# Substitutions in a nanobody against a DUF1127 protein

The target was a DUF1127 domain-containing protein from Rhodobacterales.

Target sequence: MAFTVSTPSIFRPTFADILRAKFDDVKTAIAQRRTYKATFNELAVLSNRELADLGIFRCDIKRIALEAAYGA

Starting nanobody (both chains numbered sequentially): QVQLQESGGGLVQAGGSLRLSCAASGSPGHPVIVTWYRQAPGKQREWVATMIGLYYKQYASSVEGRFTLSRDNAKNTVYLQMNSLKPEDTAVYYCNLRQNGREYWGQGTQVTVSS

The predicted pose of the binder on its target:
């Protein structure tokens, strides 16, 4: 049984295009993780008074850092 | 050395709008905690709004619904859009940045809302 090539190469993403998209996803995840860690550390070193001035409870720091880095 | 430059203040009639900018220079990263404060003559400095990281925003009740935080990461700038301005909003507005365990202040920008 002979098969005709069913997809023109012009209309398919190349293997390089697929790898590039995966690489961009990894870069995004790394940047978000760095933002989370930086945000958590900035909030964690604040005194209770400094947190109160921002309207933040110490028990909420992890939740706020996750939202700050990854969104709602 | 991180430096902050506020801009966008001025004189506006009640009901009008202004957009304040807080541009950070000298930092290799994005601002982590950006806070707007304001101080009217003869009054204590008042917290207005805080942006934390990329997406977390919090507003004082007196400005919620009228003021909106946003950012432009390419310019390393945070904006405060002030709508429906009232004479009570008249103050010097200050930008504060916390990053890498350090705190930085701008010089302030005057906002005056006439009746």
């Amino acid at each position: 049984m002979a098969f005709t090539v069913s997809t023109p190469s012009i209309f398919r993403p190349t293997f390089a295009d697929i790898l590039r998209a995966k690489f961009d996803d990894v870069k995004t995840a790394i940047a978000q993780r760095r933002t989370y860690k930086a945000t958590f550390n900035e909030l964690a070193v604040l005194s209770n008074r400094e947190l109160a001035d921002l309207g933040i409870f110490r028990c909420d720091i992890k939740r706020i850092a996750l939202e700050a880095a990854y969104g709602a | 050395q991180v430096q902050l430059q506020e801009s966008g203040g001025g004189l506006v009639q009640a009901g009008g709008s202004l957009r304040l900018s807080c541009a950070a220079s000298g930092s290799p990263g994005h601002p982590v905690i950006v806070t707007w404060y304001r101080q009217a003559p003869g009054k204590q400095r008042e917290w207005v709004a805080t942006m934390i990281g990329l997406y977390y925003k919090q507003y004082a009740s007196s400005v919620e619904g009228r003021f909106t935080l946003s950012r432009d990461n390419a310019k390393n700038t945070v904006y405060l859009q002030m709508n429906s301005l009232k004479p009570e909003d008249t103050a010097v507005y200050y930008c504060n940045l916390r990053q890498n365990g350090r705190e930085y202040w701008g010089q302030g920008t005057q906002v005056t809302v006439s009746s």

All structures and changes in binding were computed, not measured.

## Step 1: P31A, N100D and G101Y

The P31A/N100D/G101Y variant was predicted to bind about as well as the starting design, which was retained. In CDR3, Tyr101 kept glycine's backbone hydrogen bond to target Glu42 and added packing against Asn41, Glu42 and Val45. Asp100, however, brought a negative charge near that glutamate, possibly offsetting the gain. In CDR1, Ala31 only grazed the target.

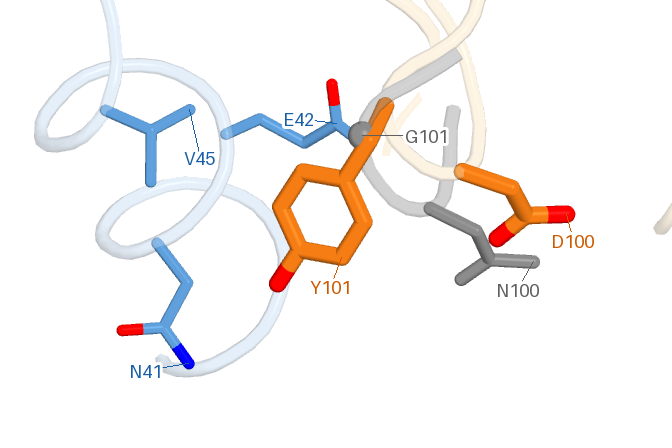
G101Y and N100D beside target Asn41, Glu42 and Val45, with old side chains gray, new ones orange and target residues blue. The close-ups each come from a single predicted structure, whose polar contacts are dashed; some don't hold up in repeat predictions, and the text doesn't count them.

## Step 2: P31A, Q58N and G101Y

The computed verdict on P31A, Q58N and G101Y was improved binding, making this the best design so far. Tyr101 again covered target Asn41, Glu42 and Val45, a helical surface that glycine had no side chain to fill. Ala31 met target Ala38, where proline had made no lasting contact, and CDR2's Asn58 turned a glancing contact into a hydrogen bond with the target's Gly55 backbone. Any of the three may have contributed.

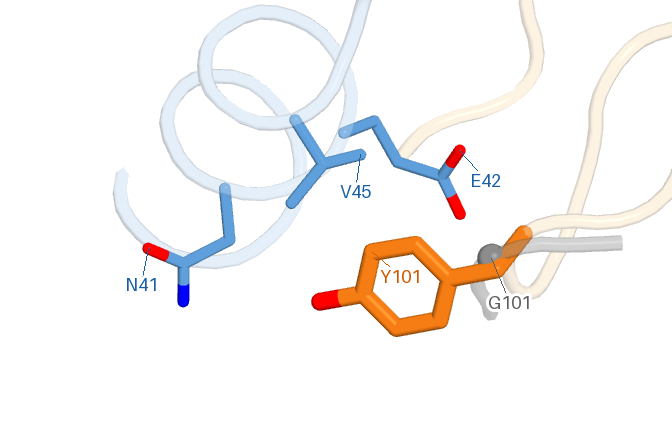
G101Y with target Asn41, Glu42 and Val45.

## Step 3: Y56N and R98N

Y56N with R98N pushed predicted binding sharply downward. The variant could not be placed reliably on the target. Binder Tyr56 had rested against target Ile64, Glu67 and Ala68, while Arg98 had touched target Leu46 and formed a salt bridge with Glu50. Two short asparagines probably could not replace those contacts.

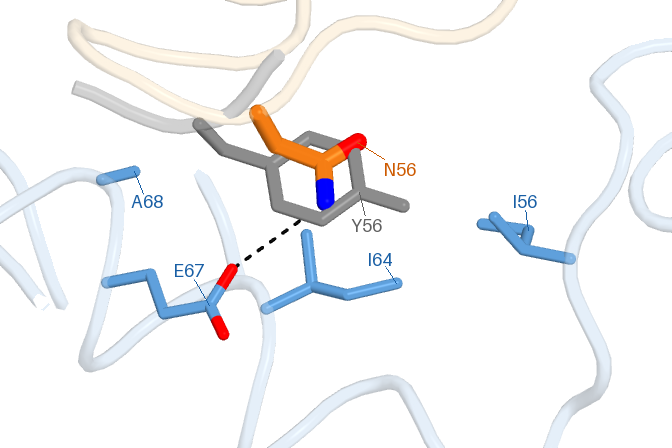
Y56N with target Ile56, Ile64, Glu67 and Ala68.

## Step 4: G53F, Y55Q and R98I

The G53F/Y55Q/R98I variant was a far worse predicted binder than the best design so far, and its position on the target was uncertain. It gave up Arg98's charge and the Tyr55 ring, which had lain along target residues Ala68 to Gly71. It also put a bulky ring where Gly53 had only brushed target Ala68.

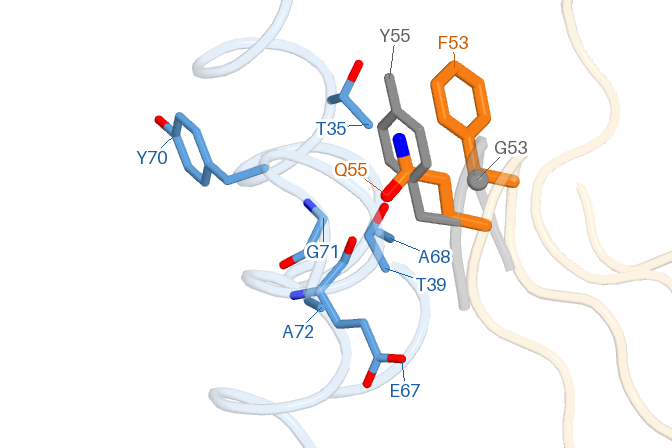
Y55Q and G53F with target Thr35, Thr39 and nearby residues from Glu67 to Ala72.

## Step 5: T50F and Y101R

For T50F and Y101R, the prediction was reduced binding. Phe50 reached target Leu54 and Ile56 but lost threonine's hydrogen bond to the Leu54 backbone. Arg101 kept the backbone bond to target Glu42 and the Val45 contact, yet no longer lay against Asn41 or Glu42. Despite its complementary charge, it formed no salt bridge.

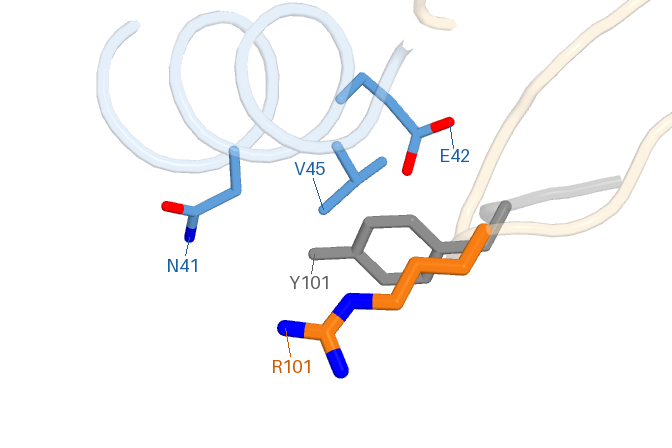
Y101R with target Asn41, Glu42 and Val45.

## Step 6: Y56F and Y101L

Together, Y56F and Y101L lowered modelled binding. Phe56 still met target Ile64 and Glu67, exchanging Ala68 for Ile56. Leu101 held on to target Glu42 but lost Asn41 and Val45, suggesting that a branched side chain covered this helix less well than a flat ring.

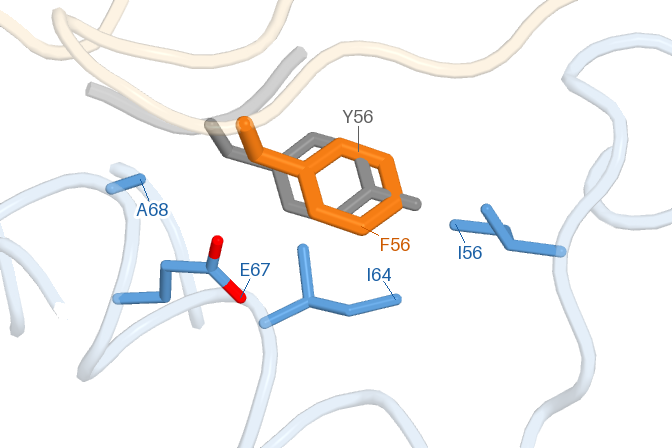
Y56F with target Ile56, Ile64, Glu67 and Ala68.

## Step 7: A31S, T50N and Y55I

The A31S/T50N/Y55I variant was expected to bind far worse than the best design so far. Ser31 added hydrogen bonds to target Thr39, and Asn50 preserved the bond to target Leu54. Ile55, however, lost tyrosine's backbone bond to target Ala68 and its contacts with Ala69 and Tyr70, which plausibly outweighed the additions.

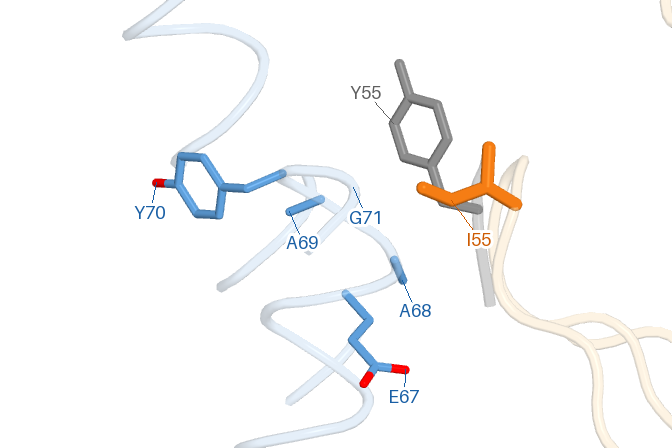
Y55I with target residues Glu67 to Gly71.

## Step 8: Y55F and Y56P

The computed verdict on Y55F with Y56P was greatly reduced binding. Pro56 kept none of tyrosine's contacts, and binder residues 54 and 55 both lost their backbone bonds to target Ala68. Proline restricts backbone geometry and may have distorted this stretch of CDR2.

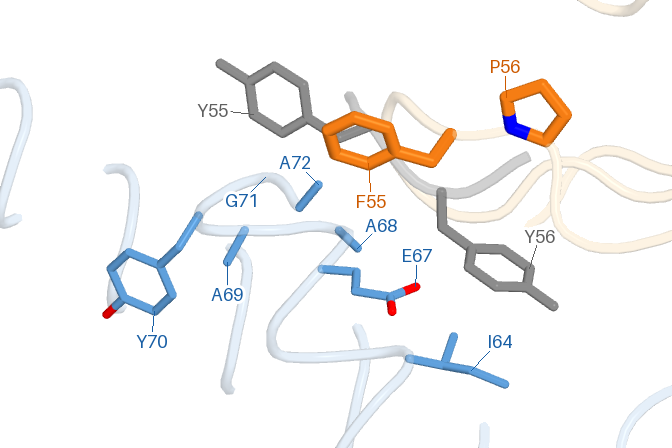
Y55F and Y56P with target Ile64 and residues Glu67 to Ala72.

## Step 9: G53L and Y101T

G53L and Y101T moved predicted binding downward. Leu53 gained contact with target Thr35 and Ala68, but neighboring binder Leu54 lost its backbone bond to Ala68. Thr101 retained only the backbone bond to target Glu42, apparently being too small to cover the surface beneath tyrosine.

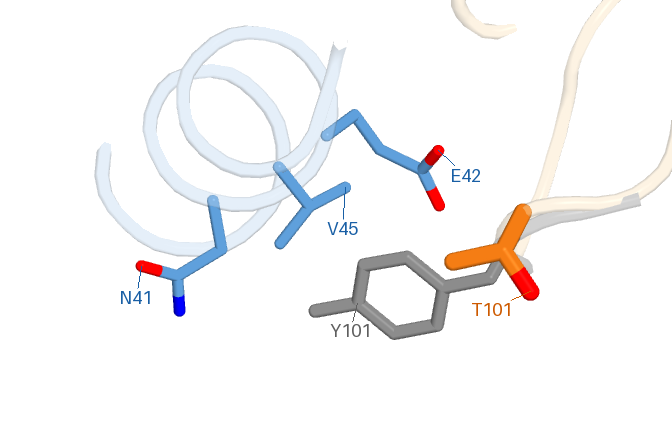
Y101T with target Asn41, Glu42 and Val45.

## Step 10: T50N, Y56D and N100D

The T50N/Y56D/N100D variant was a far worse predicted binder and yielded no dependable model of the complex. Thr50 and Asn100 had hydrogen-bonded to target Leu54 and Glu42, respectively, and Tyr56 had lain against target Glu67. With a ring removed and two negative charges introduced at glutamate-facing positions, lost packing and repulsion were both possible causes.

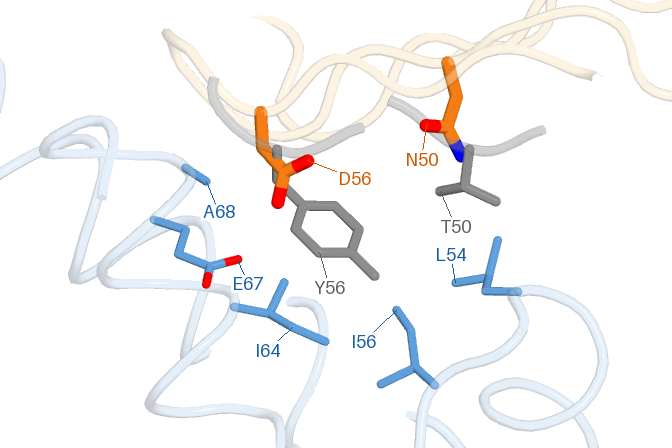
Y56D and T50N with target Leu54, Ile56, Ile64, Glu67 and Ala68.

## Step 11: Y55F and R98N

For Y55F with R98N, the prediction was weaker binding. Phe55 reproduced tyrosine's contacts, including the backbone bond to target Ala68. Asn98 lost both the target Leu46 contact and the Glu50 salt bridge, so shortening the arginine was the likelier cause.

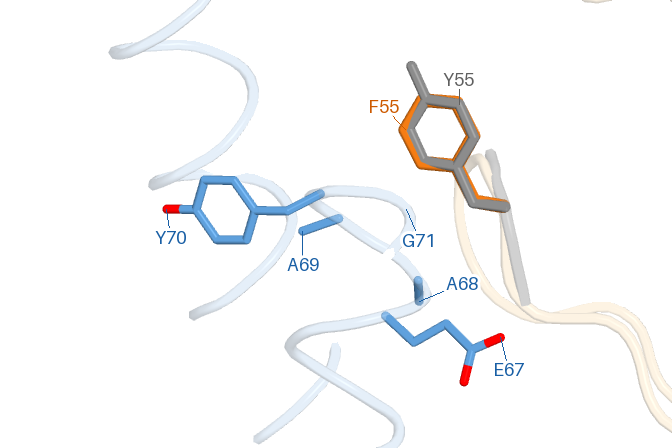
Y55F with target residues Glu67 to Gly71.

## Step 12: Y56N and N100Q

Y56N and N100Q reduced modelled binding. Asn56 kept tyrosine's partners and added a hydrogen bond to target Glu67, while Gln100 preserved the backbone bond to target Glu42. Elsewhere, binder Ile52 shifted from target Ala68 to Ile64, and Asn58 lost its bond to target Gly55. The smaller residue at 56 may have seated CDR2 less well.

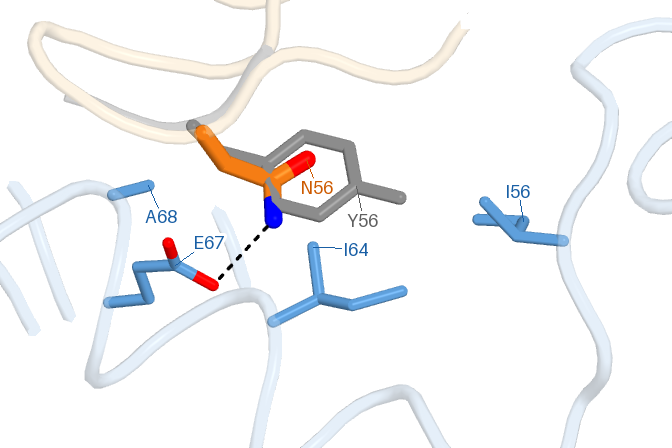
Y56N with target Ile56, Ile64, Glu67 and Ala68.

## Step 13: T35K and L54S

The T35K/L54S variant was predicted to bind far worse than the best design so far. Binder Thr35 had nestled against target Leu54, which Lys35 scarcely reached, and Ser54 lost leucine's backbone bond to target Ala68. Framework residues Tyr37 and Trp47 also lost contacts with target Asp53 and Leu54, respectively. A long, charged side chain probably suited this nonpolar spot poorly.

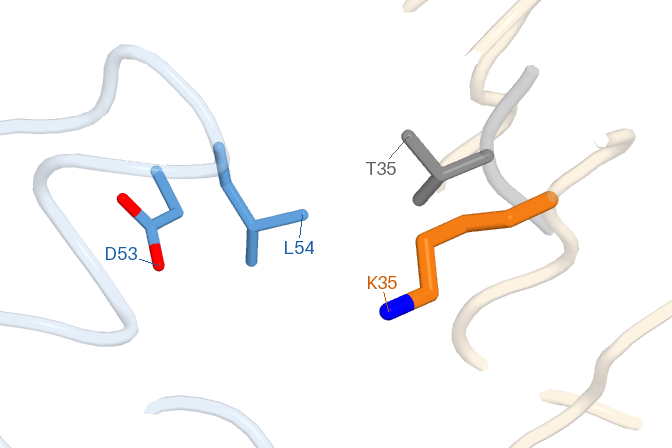
T35K with target Asp53 and Leu54.

## Step 14: Y55F and Q99K

The computed verdict on Y55F and Q99K was essentially unchanged binding, and neither substitution was kept. Phe55 retained the backbone bond to target Ala68 and contacts with Ala69 to Gly71, suggesting that tyrosine's hydroxyl was dispensable. Lys99, like glutamine, only skimmed target Glu42.

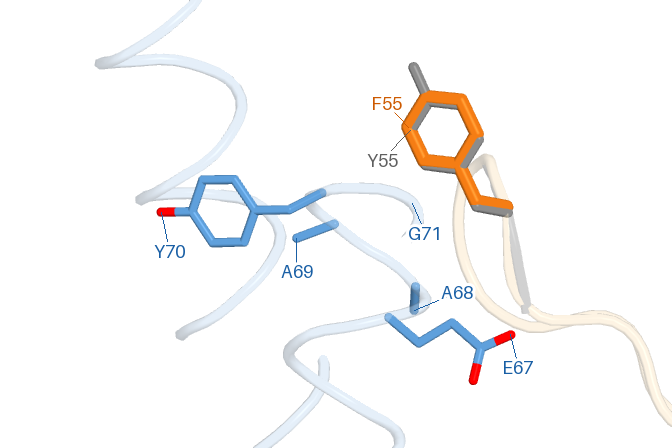
Y55F with target residues Glu67 to Gly71.

## Step 15: I33P and T35N

I33P with T35N sent predicted binding downward. Both CDR1 positions still met target Leu54, but binder Tyr37 and Thr50 lost their hydrogen bonds to the backbone of target Asp53 and Leu54, respectively. The substitutions may have disturbed the surrounding fit despite new contacts elsewhere.

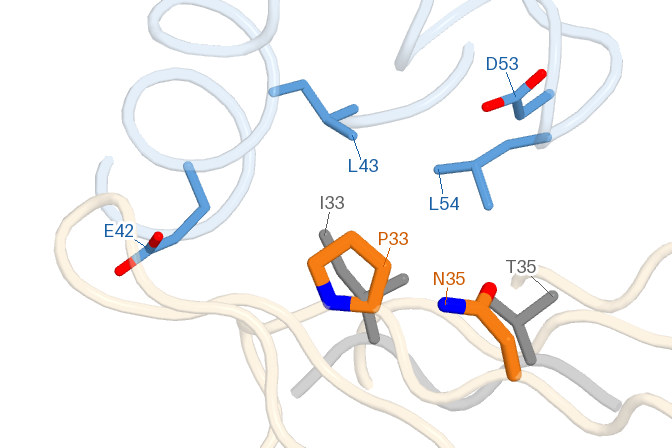
I33P and T35N with target Glu42, Leu43, Asp53 and Leu54.

## Step 16: H30R, Y56R and Q99R

The H30R/Y56R/Q99R variant was a far worse predicted binder than the best design so far. Arg56 kept tyrosine's partners and formed a salt bridge with target Glu67, but also approached target Arg63, which may have repelled it. Arg30 and Arg99, like their predecessors, made only marginal contact.

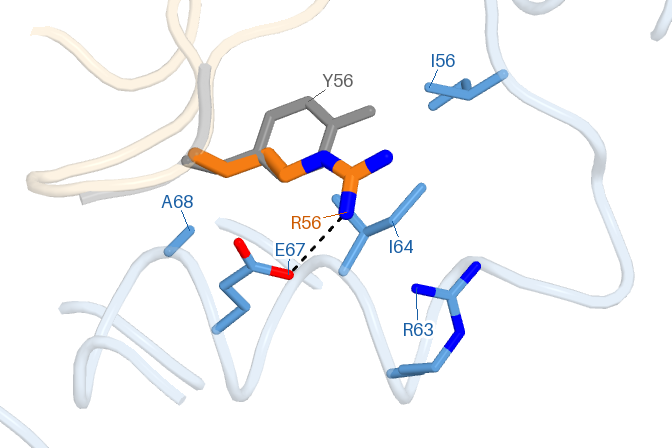
Y56R with target Ile56, Arg63, Ile64, Glu67 and Ala68.

## Step 17: L54P and N100D

For L54P with N100D, the prediction was improved binding, and the variant became the best design so far. The contacts did not explain this: Pro54 and Asp100 gave up backbone bonds to target Ala68 and Glu42, respectively, and touched the target only lightly. Proline may have stiffened CDR2 in a useful shape, but its effect was not isolated.

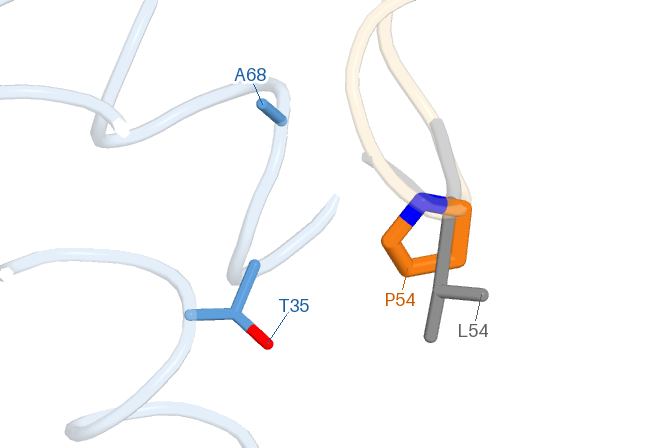
L54P with target Thr35 and Ala68.

## Step 18: G53A and E103Q

G53A and E103Q pushed predicted binding upward, and both were carried forward. Ala53 only grazed target Thr35 and Ala68, and position 103 made no lasting contact before or after. Elsewhere, binder Tyr55 regained its backbone bond to target Ala68, Ala31 reached target Glu42, and Arg98 met target Leu46 again. Alanine may have steadied CDR2, or removing a negative charge may have eased the approach to an acidic surface.

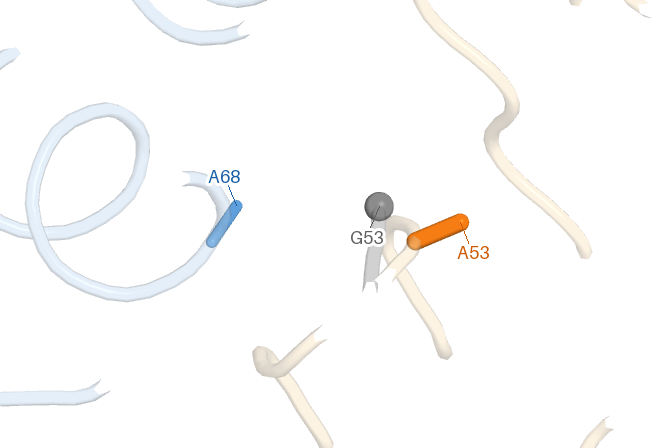
G53A with target Ala68.

## Step 19: I52F and Y56N

The I52F/Y56N variant was expected to bind far worse than the best design so far. Binder Ile52 had touched target Thr39 and Ala68, whereas Phe52 met target Leu43, Leu54, Ile56 and Ile64. Asn56 hydrogen-bonded to target Glu67 but lost tyrosine's packing, and Tyr55 lost its backbone bond to target Ala68. The new hydrophobic contacts seemingly came at the cost of the CDR2 fit.

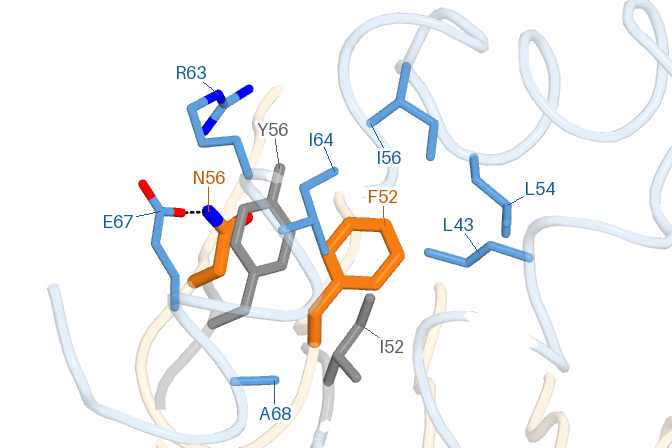
I52F and Y56N with target Leu43, Leu54, Ile56, Arg63, Ile64, Glu67 and Ala68.

## The resulting design

The best design overall came from step 18 and carried P31A, G53A, L54P, Q58N, N100D, G101Y and E103Q. Its interface was modelled with confidence, and its predicted binding was far better than that of the starting nanobody.

Final sequence: QVQLQESGGGLVQAGGSLRLSCAASGSPGHAVIVTWYRQAPGKQREWVATMIAPYYKNYASSVEGRFTLSRDNAKNTVYLQMNSLKPEDTAVYYCNLRQDYRQYWGQGTQVTVSS

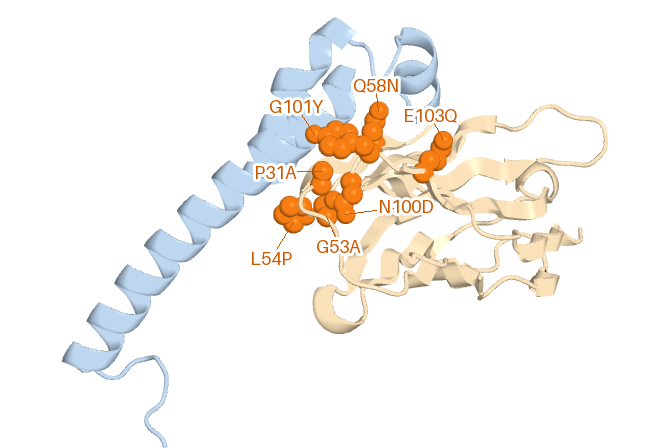
The whole final complex, with the target pale blue, the binder pale orange and side chains that differ from the start as orange spheres.

## What this target wants from a binder

The predictions favored aromatic rings at three binder positions: Tyr55 along target Ala68 to Gly71, with a backbone bond to Ala68; Tyr56 against target Ile64, Glu67 and Ala68; and Tyr101 across target Asn41, Glu42 and Val45. Phenylalanine appeared tolerable at 55, whereas every variant replacing Tyr56, or the established Tyr101, fared worse.

Around target Asp53 and Leu54, they favored retaining binder Ile33 and Thr35 for packing, and Tyr37, Trp47 and Thr50 for hydrogen bonds to the target backbone. Ala31 fitted against target Ala38, Thr39 and Glu42, and Ile52 against Thr39 and Ala68. Long Arg98 reached target Leu46 and Leu54, although its early salt bridge was absent from the final model.

The predictions argued against bulk at binder positions 52 and 53, proline or charge at 56, lysine at 35 and shorter side chains at 98. Since every step combined substitutions, these preferences remain inferences, but an extra hydrogen bond or salt bridge was repeatedly not enough to offset the replacement of a well-seated ring.